Engineer: The target is acyl carrier protein from Erwiniaceae.

Target sequence: MVDDTQARVMALIEPWNGRSLLTFRKKTLTPEMSLNLDMKLDPEDAAECLQNVFDAFGMDSDEVAFSRYYPKNPGEAIPLTIGMLVESARARQWCYD

Starting minibinder: SLLKKLKTHRLYIIMLLDRARLATTSKGFKSLKKQILDAIAKMQKDVGADNPKVIALTKEFKAELAEARKNFNKSMYARDLDPNS

Predicted structure:
């Protein structure tokens, strides 16, 4: 009955928590936080983080339009939220794009 | 694992190819071409240049880059023919 998917996804993302160059503070991860805009992961770190989640839940990263979250113009970035990963992990497939 | 590394590199390179397809300047396209070729080289180093999946992806990505270059060159022709004359 209890769904542990969110906890599992948060645990997979946790290694990238607190990677701010100027602080040692970890943030409490929430579904509303974005990997690209709030956590400010560069594209290679975000790709690795995303692939870790996808592997854990048997998802195919071919389904992700990754450039929507890391476009040439940063102002056009769509937030890549933890909640998007949680919802997709529950469905065992990428639910966006 | 090597498979995870390969998939991670693939995701990043596809992102760069998508940016290249949208490039509007010659300088911008040339910069993305360099980034794509460098990213392919990094995939080859990290996973193994002799890995059959790396060889296949390298061929696929270079073909996609060549197609993006052809399309970019077409758009430059259309822009060059645009009358400011």
């Amino acid at each position: 009955m209890v769904d542990d998917t969110q906890a599992r996804v948060m645990a997979l993302i946790e290694p990238w928590n607190g990677r701010s160059l100027l602080t040692f503070r970890k943030k409490t991860l929430t579904p509303e936080m974005s990997l690209n805009l709030d956590m400010k992961l560069d594209p290679e770190d975000a790709a690795e983080c995303l692939q870790n989640v996808f592997d854990a839940f048997g998802m195919d990263s071919d389904e992700v339009a990754f450039s929507r979250y890391y476009p040439k113009n940063p102002g056009e970035a769509i937030p890549l939220t933890i909640g998007m990963l949680v919802e997709s992990a529950r469905a065992r497939q990428w639910c966006y794009d | 694992s090597l498979l995870k590394k390969l998939k991670t590199h693939r995701l990043y390179i596809i992102m760069l190819l998508d940016r290249a397809r949208l490039a509007t300047t010659s300088k911008g396209f040339k910069s993305l071409k360099k980034q794509i070729l460098d990213a392919i080289a990094k995939m080859q180093k990290d996973v193994g240049a002799d890995n059959p999946k790396v060889i296949a992806l390298t061929k696929e990505f270079k073909a996609e880059l060549a197609e993006a270059r052809k399309n970019f060159n077409k758009s430059m022709y259309a822009r060059d023919l645009d009358p400011n004359s």

Analyst: All structures and binding effects here are computed estimates that only experiments could confirm.

Engineer: The first step is K4→S, in the binder's first helix. What happens?

Analyst: K4 hydrogen-bonds to target N52. With serine, predicted binding is stronger, and this variant becomes the current lead. S4 bonds to target D55 instead, perhaps because a short hydroxyl side chain is easier to hold in place than a flexible lysine.

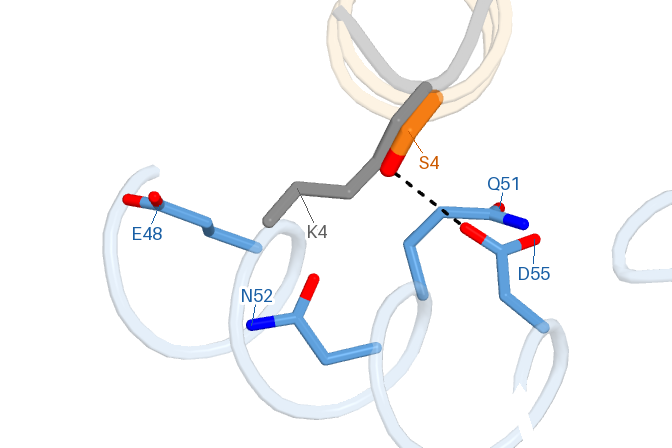
K4→S, with the old side chain in gray, the new one in orange, and target E48, Q51, N52 and D55 in blue. The close-ups each come from a single predicted structure, whose polar contacts are dashed; only those that persist from model to model count as bonds in the text.

Engineer: What about K7→T, a turn along that helix?

Analyst: K7 rests against target Q51. Predicted affinity falls sharply, so lysine stays. The variant has no reliable bound arrangement to inspect, but threonine may be too short to reach Q51, and its branching near the backbone suits helices poorly.

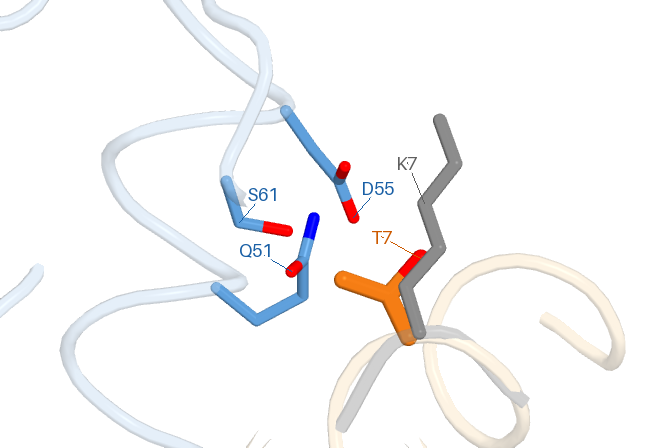
K7→T overlaid on the earlier design's pose, with target Q51, D55 and S61.

Engineer: And I14→R, in the same helix?

Analyst: I14 makes no lasting contact with the target. Predicted affinity rises, and the edit joins S4 in the current lead. R14 forms a salt bridge with target D62, which binder R10 also engages. Arginine probably supplies the reach and positive charge that isoleucine lacks.

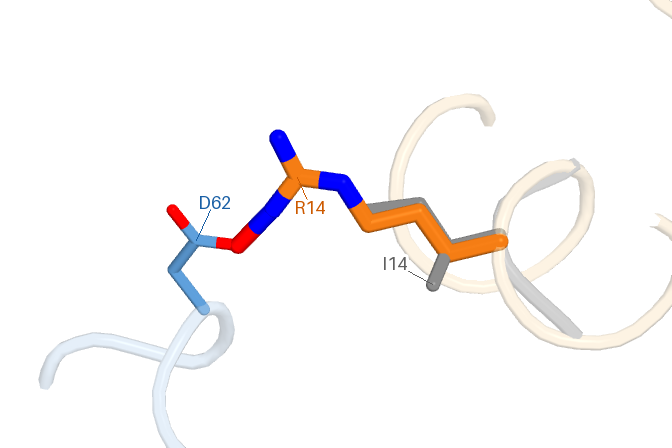
I14→R beside target D62.

Engineer: How does L11→F fare?

Analyst: L11, in the middle of the first helix, sits against target A47 and F66. Predicted binding is much weaker, and leucine is kept. The new contacts are uncertain, though a rigid phenyl ring may not fit this nonpolar patch.

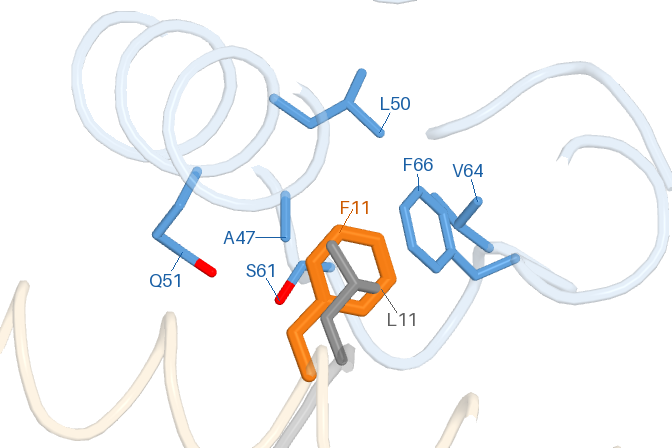
L11→F among target A47, L50, Q51, S61, V64 and F66.

Engineer: What does L11→Y do?

Analyst: It replaces the same leucine on target A47 and F66, and predicted affinity falls far below that of the current lead. No dependable pose emerges. Tyrosine presumably shares the ring's problem of fit and adds a hydroxyl that needs a partner.

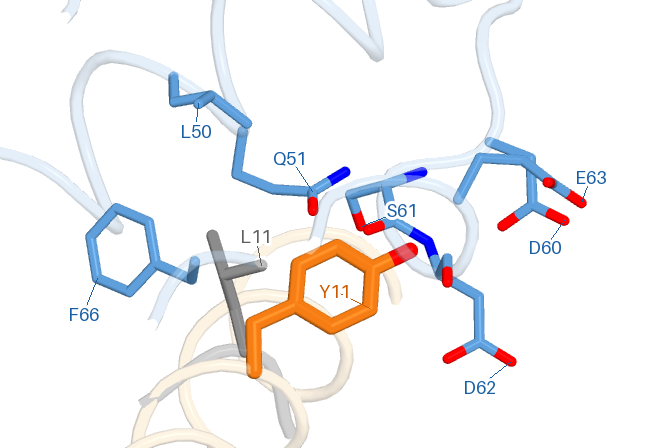
L11→Y placed on the earlier design's pose, with target residues including L50, Q51, S61 and F66.

Engineer: And L11→H?

Analyst: Again the leucine touching target A47 and F66 goes. Predicted binding is far weaker, with the binder's placement unresolved. Histidine's ring is smaller, but it is rigid and polar, likely a poor match for these neighbors.

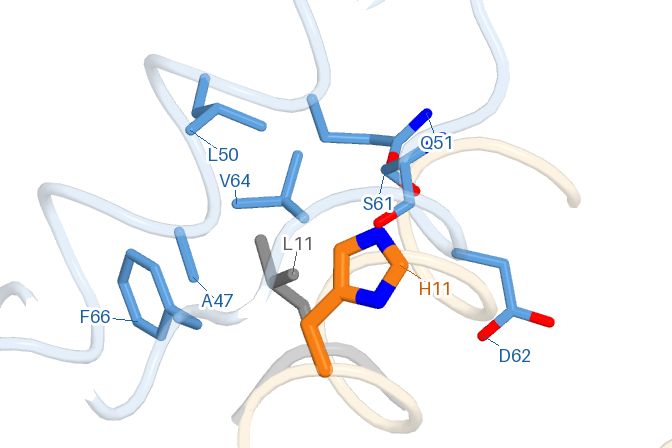
L11→H superimposed on the earlier design's pose, with target residues including A47, L50, V64 and F66.

Engineer: Suppose a step combines R10→Y + L11→I.

Analyst: R10 lies against target D62 and forms a salt bridge with it, while L11 meets target A47 and F66. Predicted affinity falls steeply, so neither edit is retained. There is no trustworthy pose. Losing the charge pair or changing the branching at position 11 could be responsible, and this step cannot separate them.

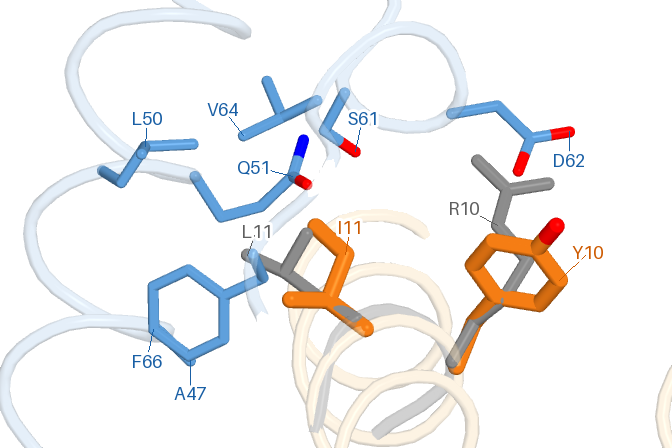
R10→Y + L11→I on the earlier design's pose, with target residues including A47, D62 and F66.

Engineer: Back at binder position 7, what about K7→H?

Analyst: The lysine leans on target Q51. With histidine, predicted binding is about the same, so the current lead stands. H7 keeps the Q51 contact, while binder L11 and R14 gain packing against target S61 and D62, respectively. A full positive charge seems unnecessary here, provided the side chain reaches Q51.

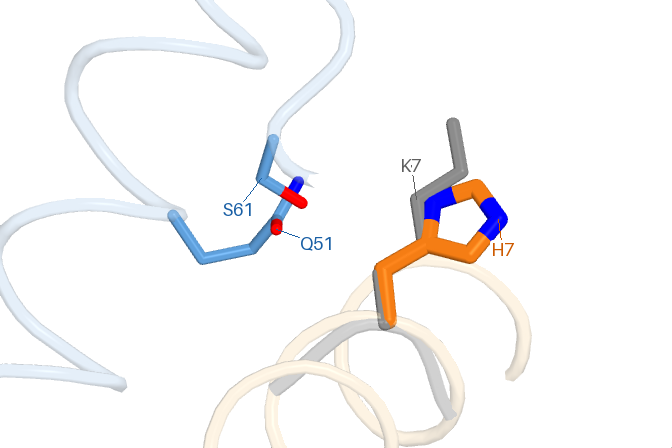
K7→H with target Q51 and S61.

Engineer: What comes of M15→S?

Analyst: M15 extends from the first helix across target P43, F66, S67 and Y70. Serine makes predicted binding much weaker, and methionine stays. The variant cannot be placed with confidence, but such a small polar residue would probably leave this largely hydrophobic surface uncovered.

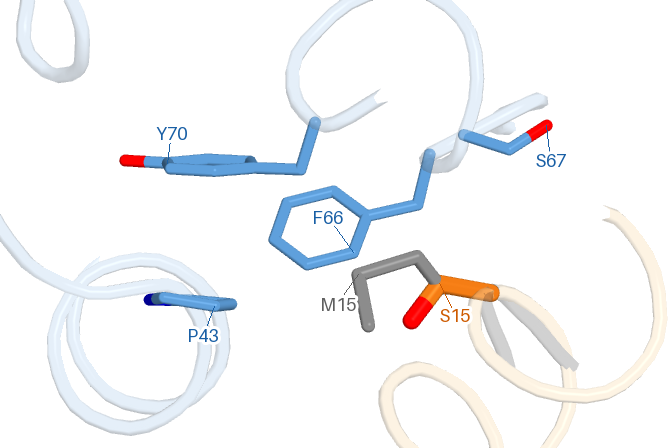
M15→S overlaid on the earlier design's pose, with target P43, F66, S67 and Y70.

Engineer: Farther along the helix, how about R19→F?

Analyst: R19 hydrogen-bonds to the backbone of target Y70 and P71 and touches target K72. Predicted affinity holds roughly level, and the edit is not adopted. F19 lies against all three residues. Binder L11 gains contact with target S61, while binder M15 loses target Y70. The added packing may offset what is lost.

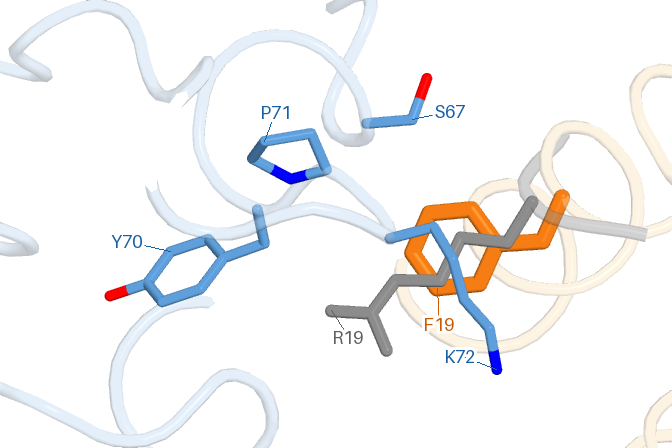
R19→F near target S67, Y70, P71 and K72.

Engineer: What happens with R10→K + G28→E?

Analyst: R10 packs and pairs with target D62, whereas G28, in the binder's second helix, has no stable partner on the target. Predicted binding is stronger, and both edits enter the current lead alongside S4 and R14. K10 preserves the D62 salt bridge, and E28 adds one to target K72. Binder L22 also gains a backbone hydrogen bond with K72, and binder L11 reaches target S61. The new charge pair is a plausible cause, as is replacing glycine in a helix, but neither edit is tested alone.

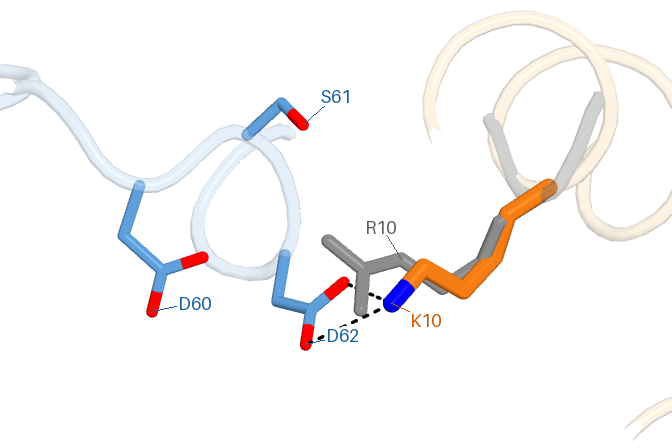
The R10→K edit with target D60, S61 and D62.

Engineer: From there, what does E28→W do?

Analyst: E28 holds that salt bridge to target K72. Predicted affinity falls, so glutamate remains. W28 still touches K72, but the charge pair and binder L22's backbone bond are gone. This suggests that the lysine is better served by an opposite charge than by a broad ring.

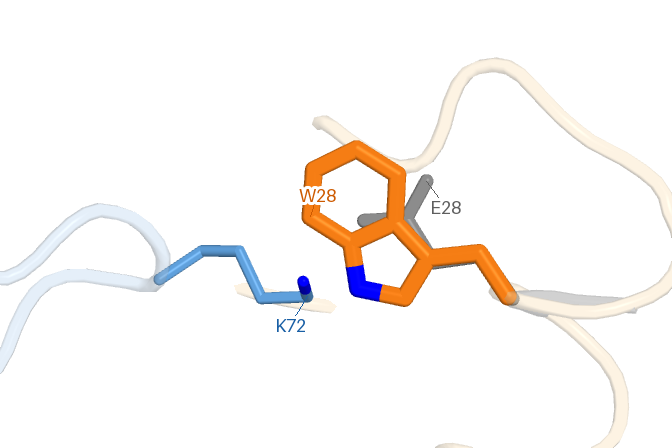
E28→W beside target K72.

Engineer: How does L11→M compare?

Analyst: L11 now contacts target A47, S61 and F66. Predicted binding is essentially unchanged, and the current lead keeps leucine. M11 retains A47 and F66 and trades S61 for target L50. A flexible nonpolar chain can apparently adapt to a space that the rings cannot.

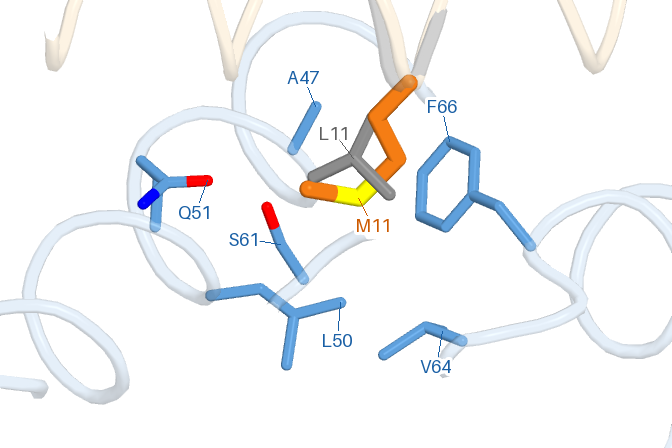
L11→M among target A47, L50, Q51, S61, V64 and F66.

Engineer: And D18→H, also in the first helix?

Analyst: D18 sits against target S67 and hydrogen-bonds to it. There is little change in predicted affinity, so aspartate stays. H18 keeps the packing without the bond, which hints that this bond adds little overall.

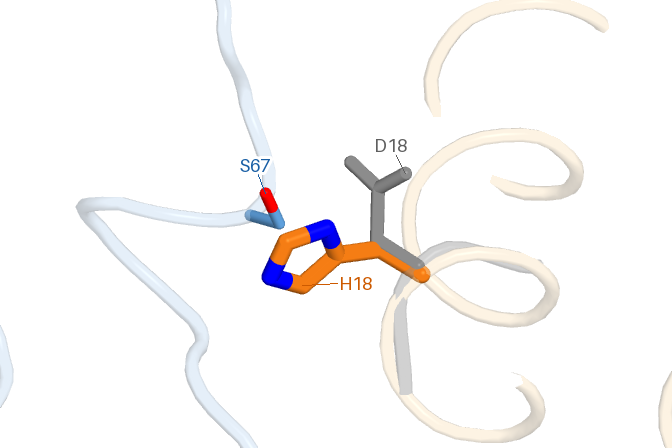
D18→H next to target S67.

Engineer: What about R19→I?

Analyst: The arginine still bonds to the backbone of target Y70 and P71 and rests on target K72. Predicted binding comes out comparable, leaving the current lead as it is. I19 settles against P71 and K72 without those bonds. As with phenylalanine, nonpolar contact seems an adequate substitute.

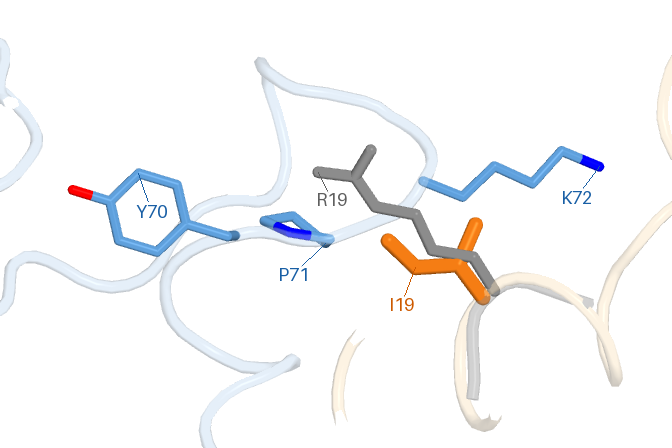
R19→I with target Y70, P71 and K72.

Engineer: What is the effect of M15→V + R19→E?

Analyst: M15 covers target P43, F66, S67 and Y70, and R19 engages the target loop from Y70 to K72. Together the edits make predicted binding weaker, and both are dropped. V15 touches only F66 and Y70, and E19 only K72. Binder L22 gains packing against K72, but binder R14 loses its salt bridge to target D62. Valine's shorter reach may matter, as may glutamate's inability to donate hydrogen bonds to the backbone, but their shares are unknown.

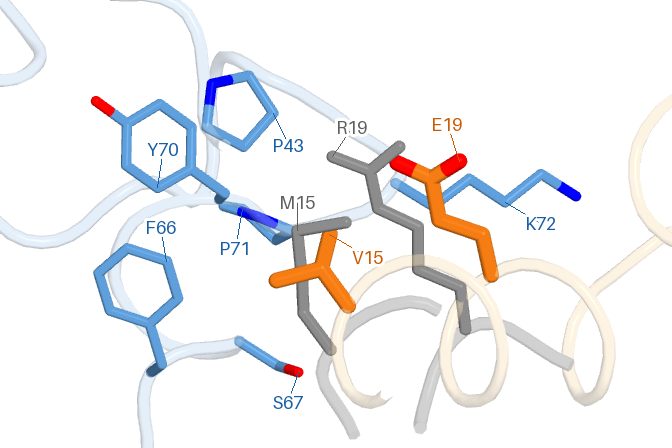
M15→V + R19→E with target P43, F66, S67, Y70, P71 and K72.

Engineer: Near the start of the first helix, how does S4→H + T8→R do?

Analyst: S4 hydrogen-bonds to target D55, and T8 lies against target A47 and E48. Predicted affinity falls, so the pair is set aside. H4 bonds to target E48, N52 and D55 and packs against those and Q51. R8 keeps threonine's partners and adds a salt bridge to E48. These richer contacts do not explain the decline.

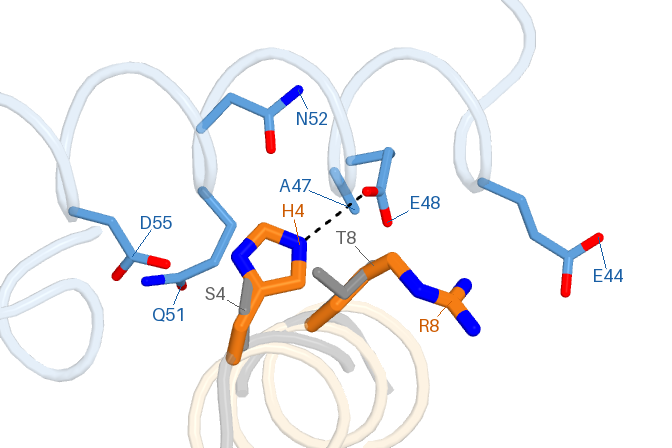
S4→H + T8→R with target E44, A47, E48, Q51, N52 and D55.

Engineer: And L11→R?

Analyst: The leucine is nestled against target A47, S61 and F66. With arginine, predicted binding is far weaker, and L11 stays. No clear bound geometry results. Putting a long, charged side chain into a mostly nonpolar site is probably costly.

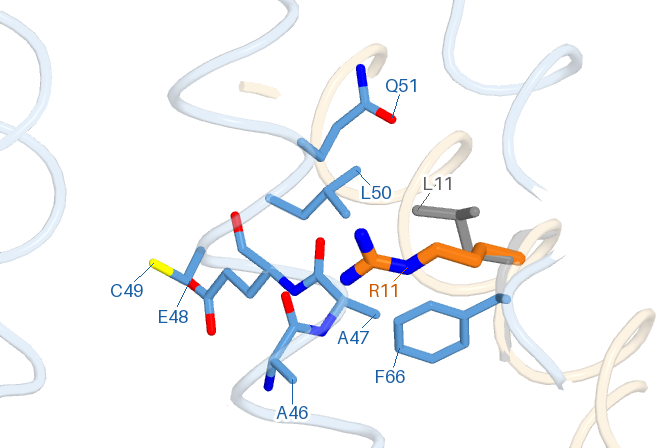
L11→R on the earlier design's pose, with target residues including A47, E48, L50 and F66.

Engineer: Which design ranks highest overall?

Analyst: The current lead, carrying K4→S + R10→K + I14→R + G28→E. Its predicted binding is much stronger than the starting design's, and its interface is modelled with confidence.

Its sequence is: SLLSKLKTHKLYIRMLLDRARLATTSKEFKSLKKQILDAIAKMQKDVGADNPKVIALTKEFKAELAEARKNFNKSMYARDLDPNS

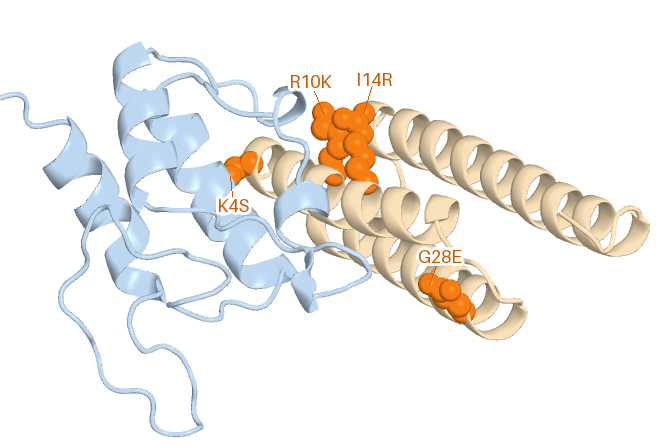
The whole final complex, with the target in pale blue, the binder in pale orange, and side chains that differ from the start as orange spheres.

Engineer: So what does this target want from a binder?

Analyst: The predictions favor a helix with a nonpolar center and complementary charges around it. At binder position 11, leucine or methionine suits target A47 and F66. At position 15, methionine spans target P43, F66, S67 and Y70. Around that center, they favor positive side chains at binder positions 10 and 14, facing target D62, and glutamate at 28, facing target K72, although the edits at 10 and 28 arrive together. Serine at binder position 4 suits target D55.

Other binder positions allow more choice. Lysine or histidine serves at 7, aspartate or histidine at 18, and arginine, phenylalanine or isoleucine at 19. Binder T8 rests on target A47 and E48, and binder Y12 on target P43 and E44, but no step isolates their contributions.

The predictions most strongly disfavor rings or arginine at binder position 11, serine at 15 and threonine at 7, and they put tryptophan at 28 behind glutamate. They also argue against R10→Y + L11→I, M15→V + R19→E and S4→H + T8→R as pairs. That last pair shows that extra contacts need not raise predicted affinity.